# Varying a nanobody against a BrnT family toxin

This site on a bacterial BrnT family toxin poses a mixed chemical problem. Aromatic and aliphatic side chains lie among charged groups and exposed backbone, so a binder has to cover greasy surface without stranding polar atoms away from water.

The target sequence: MRISYDPNKSQRNLQERQLAFDEVKDFDWQTAIIWQDTRFDYPEPRFLSLGLLNERLHSLCFTPIEGGIRVISFRKANKREMKQYEQERNVSL

The starting nanobody: QLQLVESGGGLVQAGGSMRLSCAASRNTADMLVGWHRQAPGKQRELVAKILEYFPIYADSVKGRFTISRDNTKNTVYLQMNSLKVEDTAVYYCAALNLQTRPEYWGQGTQVTVSS

Computed backbone of the complex, before any changes:
């Protein structure tokens, strides 16, 4: 899977959150929930996902590209997102 | 309302190949579409799903199965290679609208892999 991102954003995320965007390669897509971000009329489709990385729930914002994704943001999930994941994982594809 | 119709199932020998089709009654390009399977006495499990052209696979099928879509035919395919007896199941097509969240399911197609 191809992973693309702004290197400056990834470096800032590593410094501030101890989380490099390359770690998305280990994101658990099989059990992740995914939905489209419709808060704005983005020029490309944006998607949000809650999924496990190293046994901890993370929030990923991305857009599909050929052969993979472009990472927009990546962070640990907050309490509200953890509740959302538990509610939706049992009923989502 | 969206209708999904699976086809292509049947009997195949282990090591063989088979292609399943999921024909939709309307465009599904903006939906998450995928395949689940249920073997006798087991819970339904994810096989593969595709968002636009980004595929996601269960570990048990990686490298053997390929999901693809042809939006001009409103059809999603599952190419199954190197089939094993444990792949025997009813295979269901499913689609999810990621904005409004209705799920749609087909009636299923039987795949039987004999040794």
């Amino acid at each position: 899977m191809r992973i693309s991102y702004d290197p400056n954003k990834s470096q800032r995320n590593l410094q501030e959150r101890q989380l490099a965007f390359d770690e998305v390669k280990d994101f658990d897509w099989q059990t992740a929930i995914i939905w489209q971000d419709t808060r704005f009329d983005y020029p490309e489709p944006r998607f949000l996902s809650l999924g496990l990385l190293n046994e901890r729930l993370h929030s990923l914002c991305f857009t599909p590209i050929e052969g993979g994704i472009r990472v927009i943001s990546f962070r640990k999930a907050n309490k509200r997102e953890m509740k959302q994941y538990e509610q939706e994982r049992n009923v989502s594809l | 309302q969206l209708q999904l119709v699976e086809s292509g199932g049947g009997l195949v020998q282990a090591g063989g190949s088979m292609r399943l089709s999921c024909a939709a009654s309307r465009n599904t390009a903006d939906m998450l579409v995928g395949w689940h399977r249920q073997a006798p006495g087991k819970q339904r499990e994810l096989v593969a799903k595709i968002l636009e052209y980004f595929p996601i696979y269960a570990d048990s099928v990686k490298g053997r199965f390929t999901i693809s879509r042809d939006n001009t035919k409103n059809t999603v395919y599952l190419q199954m290679n190197s089939l094993k007896v444990e792949d025997t199941a009813v295979y269901y097509c499913a689609a999810l609208n990621l904005q409004t969240r209705p799920e749609y399911w087909g009636q299923g197609t039987q795949v039987t892999v004999s040794s």

Residues are numbered sequentially along each chain, rather than by an antibody scheme. Every structure and every effect on binding here is computed, not measured. Each variant makes one mutation in the baseline, the best nanobody so far.

## Leucine in place of Arg101

Predicted binding after this mutation is much weaker. Arg101, in CDR3, forms a salt bridge with target Glu88 and a hydrogen bond to target Ser92. Leucine can do neither, which may be why the variant cannot be placed reliably on the toxin.

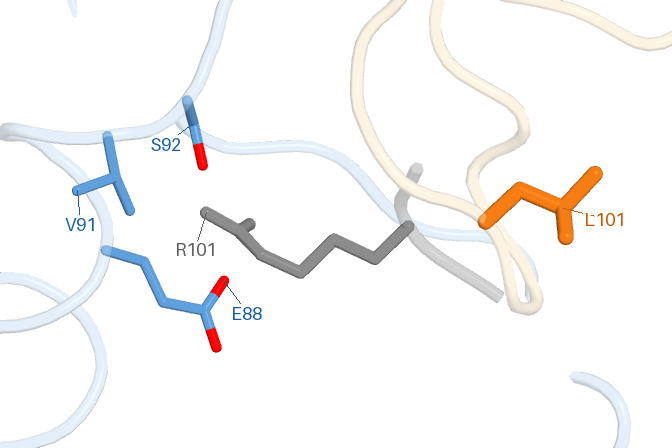
Leucine (orange) in place of Arg101 (gray), overlaid on the baseline pose, with target Glu88, Val91 and Ser92 in blue. Each close-up shows one of several predicted models, with close polar atoms joined by dashes; the text counts only contacts that most of the models share.

## Serine in place of Tyr53

With serine at this CDR2 position, predicted affinity rises. Tyrosine has no stable partner, whereas serine hydrogen-bonds to the backbone of target Ile65 and Glu66, rests against Glu66 and pairs backbone to backbone with target Gly67. Binder Lys49 loses its hydrogen bond to the backbone of target Leu93. A smaller residue probably lets the loops approach each other. This variant becomes the baseline.

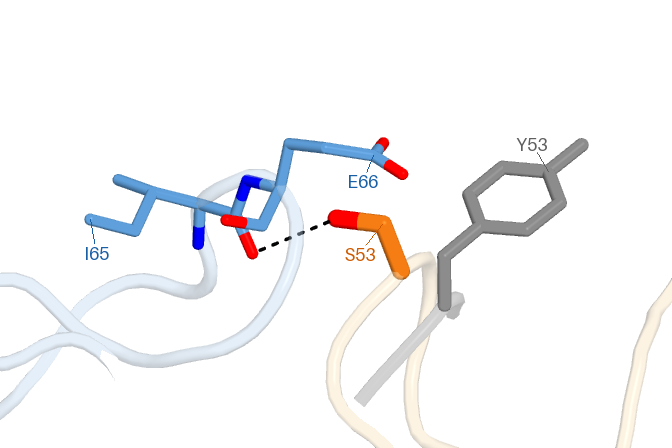
Serine in place of Tyr53, with target Ile65 and Glu66.

## Tyrosine in place of Arg101

In this variant, interaction is expected to be strongly disfavoured. Tyrosine leans on target Trp35 and binder Lys49 regains its hydrogen bond, but the salt bridge to target Glu88 is gone. Aromatic contact seems a poor trade for the charge pair.

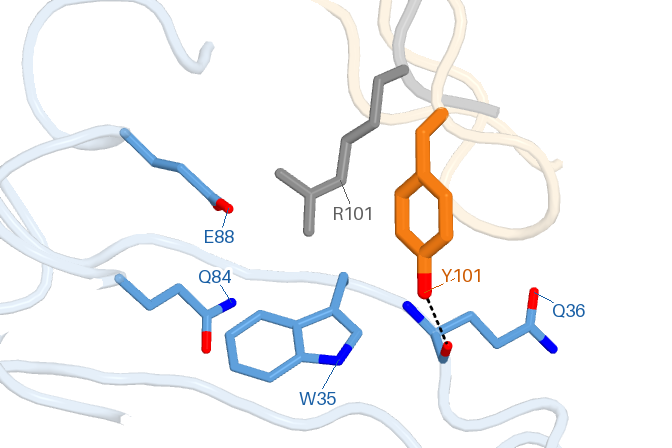
Tyrosine in place of Arg101, with target Trp35, Gln36, Gln84 and Glu88.

## Histidine in place of Leu32

The model suggests that histidine here leaves affinity far lower than before. Leu32, in CDR1, lies against target Leu93, while the variant finds no convincing binding arrangement. A polar ring probably suits that hydrocarbon neighbour badly.

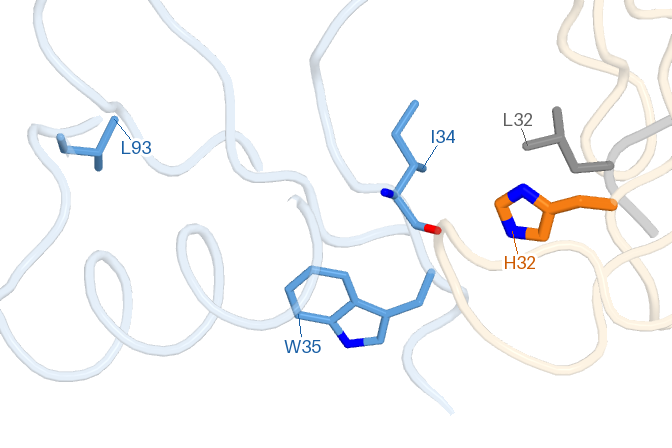
Histidine in place of Leu32, with target Ile34, Trp35 and Leu93.

## Glycine in place of Ile56

It would seem that glycine leaves predicted affinity much lower. Ile56, in CDR2, rests on target Trp29, and without it the nanobody's placement becomes uncertain. Glycine removes the hydrophobic side chain and may also loosen the backbone.

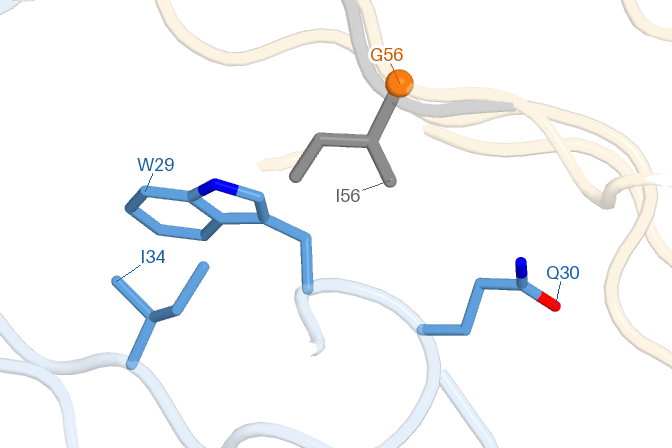
Glycine in place of Ile56, overlaid on the baseline pose, with target Trp29, Gln30 and Ile34.

## Methionine in place of Leu51

Modelled binding after this CDR2 mutation is much weaker. Leucine sits against target Phe47, Phe62 and Pro64, and methionine keeps only the phenylalanines. Binder Lys49 recovers its hydrogen bond, but binder Ser53 loses its bond to target Ile65 and its packing with Glu66. Hydrophobicity alone appears insufficient, and leucine's branched shape may help seat the loop.

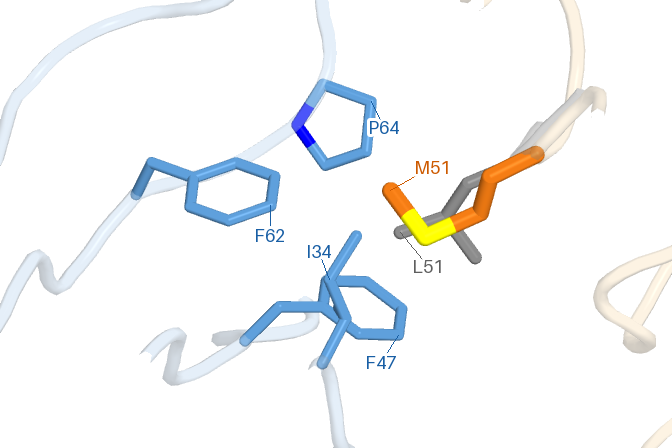
Methionine in place of Leu51, with target Ile34, Phe47, Phe62 and Pro64.

## Tyrosine in place of Leu98

When tyrosine takes this CDR3 position, computed affinity falls sharply. Leucine nestles among target Ile34, Trp35 and Phe47, its backbone hydrogen-bonded to that of Gln36. Tyrosine only grazes Trp35 and Gln36, and binder His36, Leu51 and Ser53 also lose contacts. The ring is plausibly too large, disturbing the wider interface.

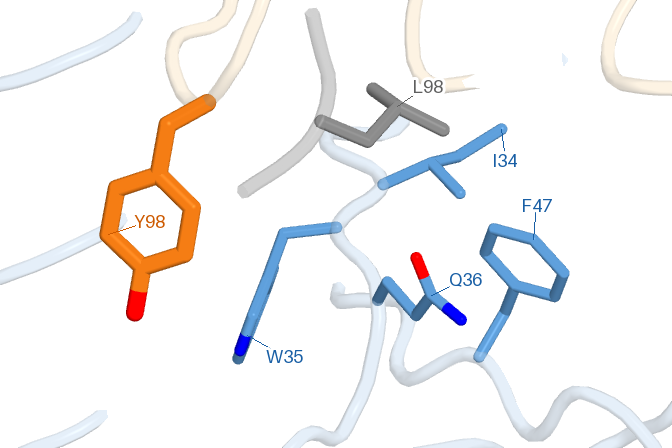
Tyrosine in place of Leu98, with target Ile34, Trp35, Gln36 and Phe47.

## Valine in place of Phe54

With valine here, interaction is predicted to be disfavoured. Phe54, in CDR2, spans target Met1, Trp29, Gly68 and Ile69. Valine reaches only Met1 and Gly68, and binder Leu51 and Ser53 shed contacts too. This broad patch seems to need the reach of the ring.

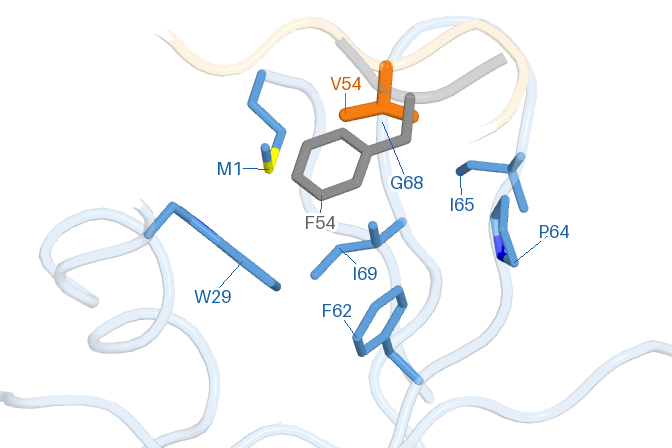
Valine in place of Phe54, with target residues including Met1, Trp29, Gly68 and Ile69.

## Phenylalanine in place of Ser53

The model puts affinity lower than before with this mutation. Serine's contacts with target Ile65, Glu66 and Gly67 disappear, and phenylalanine makes no lasting replacement, although binder Lys49 regains its hydrogen bond. This echoes the original tyrosine and suggests that a bulky ring fits poorly here.

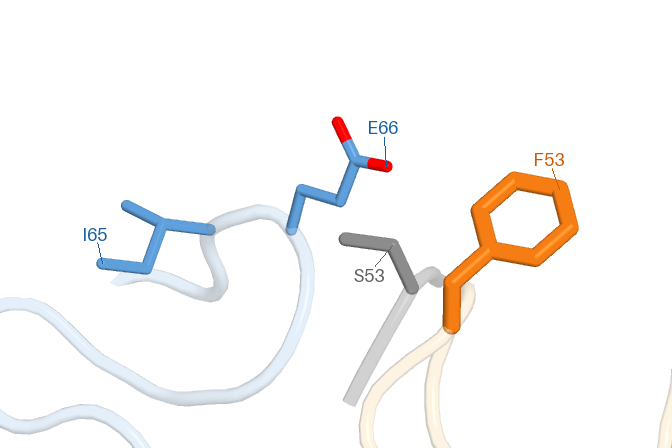
Phenylalanine in place of Ser53, with target Ile65 and Glu66.

## Tryptophan in place of Leu51

Tryptophan appears to leave modelled affinity far lower. Leucine's fit against target Phe47, Phe62 and Pro64 gives way to a complex with no dependable geometry. The fused rings likely exceed the available space.

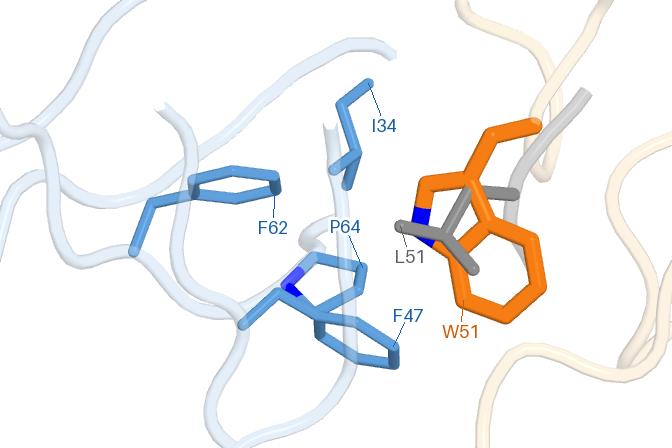
Tryptophan in place of Leu51, with target Ile34, Phe47, Phe62 and Pro64.

## Alanine in place of Leu98

Binding after this mutation is predicted to be weaker. Alanine merely brushes target Trp35 and Gln36, giving up leucine's hydrophobic contacts and backbone hydrogen bond. Binder Gln99 and Ser53 also lose packing, against target Gln36 and Glu66 respectively. Underfilling this spot seems less costly than crowding it with tyrosine.

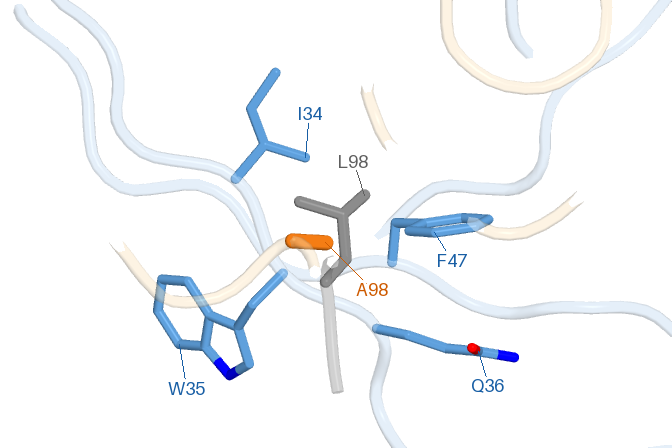
Alanine in place of Leu98, with target Ile34, Trp35, Gln36 and Phe47.

## Tryptophan in place of Leu96

With this change to CDR3, predicted affinity falls. Leu96 touches target Leu93, whereas tryptophan holds no consistent contact, and binder His36 and Ala94 lose touch with Leu93 as well. The extra bulk may displace the toxin's last residue from its niche.

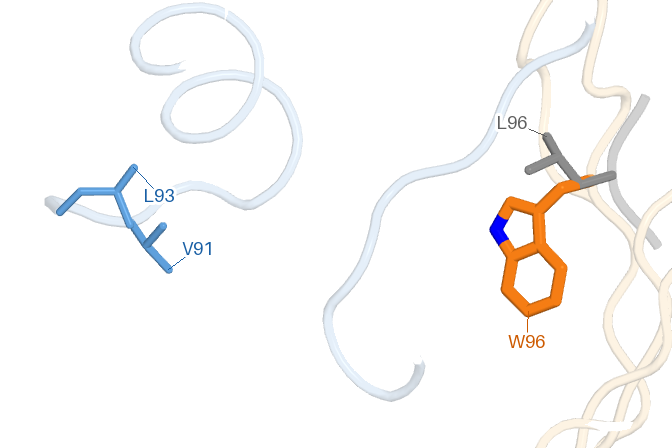
Tryptophan in place of Leu96, with target Val91 and Leu93.

## Arginine in place of Glu52

In this CDR2 variant, interaction is expected to be favoured. Glutamate contacts target Pro64, and arginine keeps that contact while extending to target Pro45. Its longer side chain may cover more surface. The charge also reverses, but no salt bridge appears to account for the gain. Arg52 joins Ser53 in the baseline.

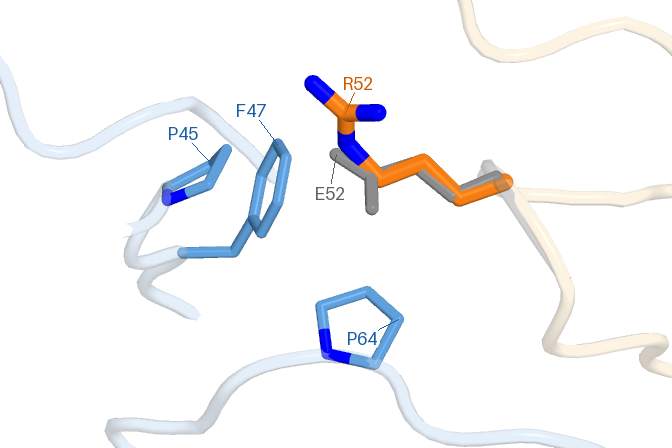
Arginine in place of Glu52, with target Pro45, Phe47 and Pro64.

## Serine in place of Arg101

The model suggests that serine leaves affinity lower than before. The salt bridge to target Glu88 vanishes with nothing in its place. Binder His36 and Trp105 lose contacts with target Ser92, as does binder Pro55 with target Gly67. Like leucine and tyrosine, serine lacks the positive charge this position seems to need.

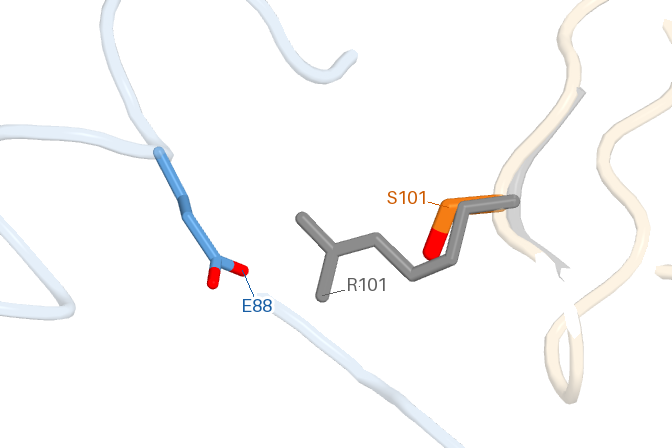
Serine in place of Arg101, with target Glu88.

## Alanine in place of Ser53

It would seem that alanine leaves predicted affinity about where it was. It keeps the packing against target Glu66 and the backbone bond with Gly67. The hydroxyl's hydrogen bonds go, as do contacts from binder His36 and Trp105 to target Ser92. Small size therefore probably matters more than the hydroxyl. The baseline keeps serine.

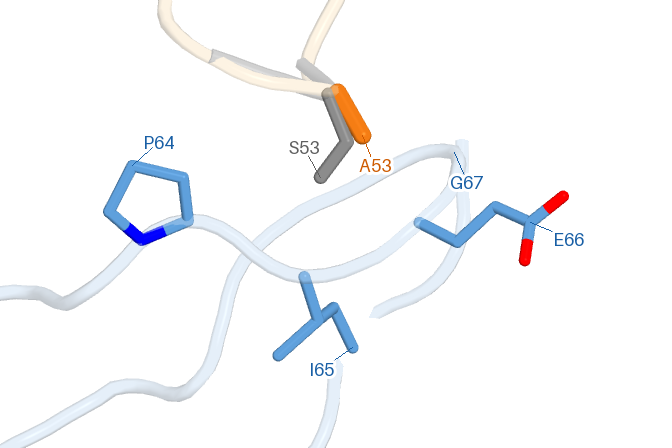
Alanine in place of Ser53, with target Pro64, Ile65, Glu66 and Gly67.

## Tyrosine in place of Leu51

Computed binding after this mutation is much weaker. Where leucine meets target Phe47, Phe62 and Pro64, tyrosine yields no trustworthy arrangement of the complex. As with tryptophan, crowding is a likely cause.

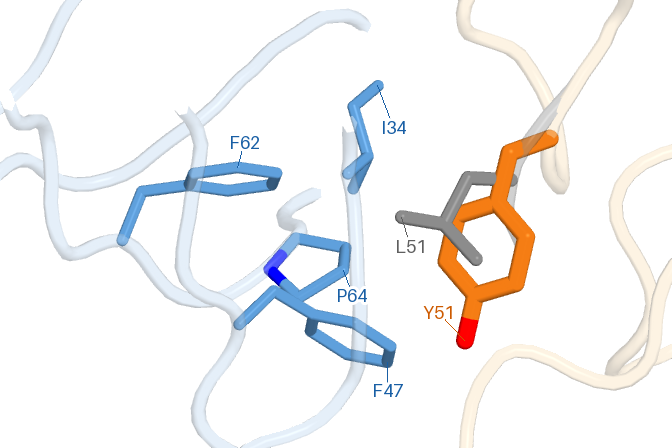
Tyrosine in place of Leu51, with target Ile34, Phe47, Phe62 and Pro64.

## What this target wants from a binder

The best design overall carries arginine in place of Glu52 and serine in place of Tyr53. Its interface is confidently modelled, and its predicted binding is far better than the starting nanobody's.

Its sequence: QLQLVESGGGLVQAGGSMRLSCAASRNTADMLVGWHRQAPGKQRELVAKILRSFPIYADSVKGRFTISRDNTKNTVYLQMNSLKVEDTAVYYCAALNLQTRPEYWGQGTQVTVSS

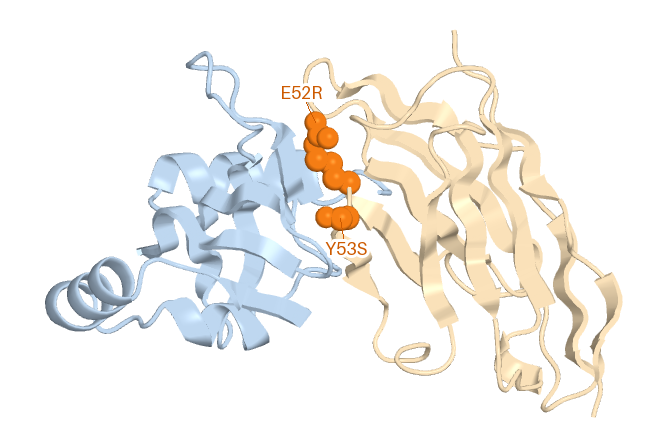
The final complex, with the target pale blue, the binder pale orange, and binder Arg52 and Ser53 as orange spheres.

The predictions favour closely fitted hydrophobic side chains on the binder. Leu51 and Leu98 cover the strand surface around target Phe47, Phe54 and Ile56 meet target Trp29, and Leu32 and Leu96 hold target Leu93. Around these, they favour arginine at binder position 101 to pair with target Glu88, arginine at 52 to reach the target's prolines, and serine or alanine at 53 to allow backbone pairing with target Gly67.

They argue against aromatic rings at binder positions 51, 53, 96 and 98, and against even methionine at 51. They also disfavour trimming the side chains at 54, 56 and 98, putting histidine at 32, or removing the charge at 101.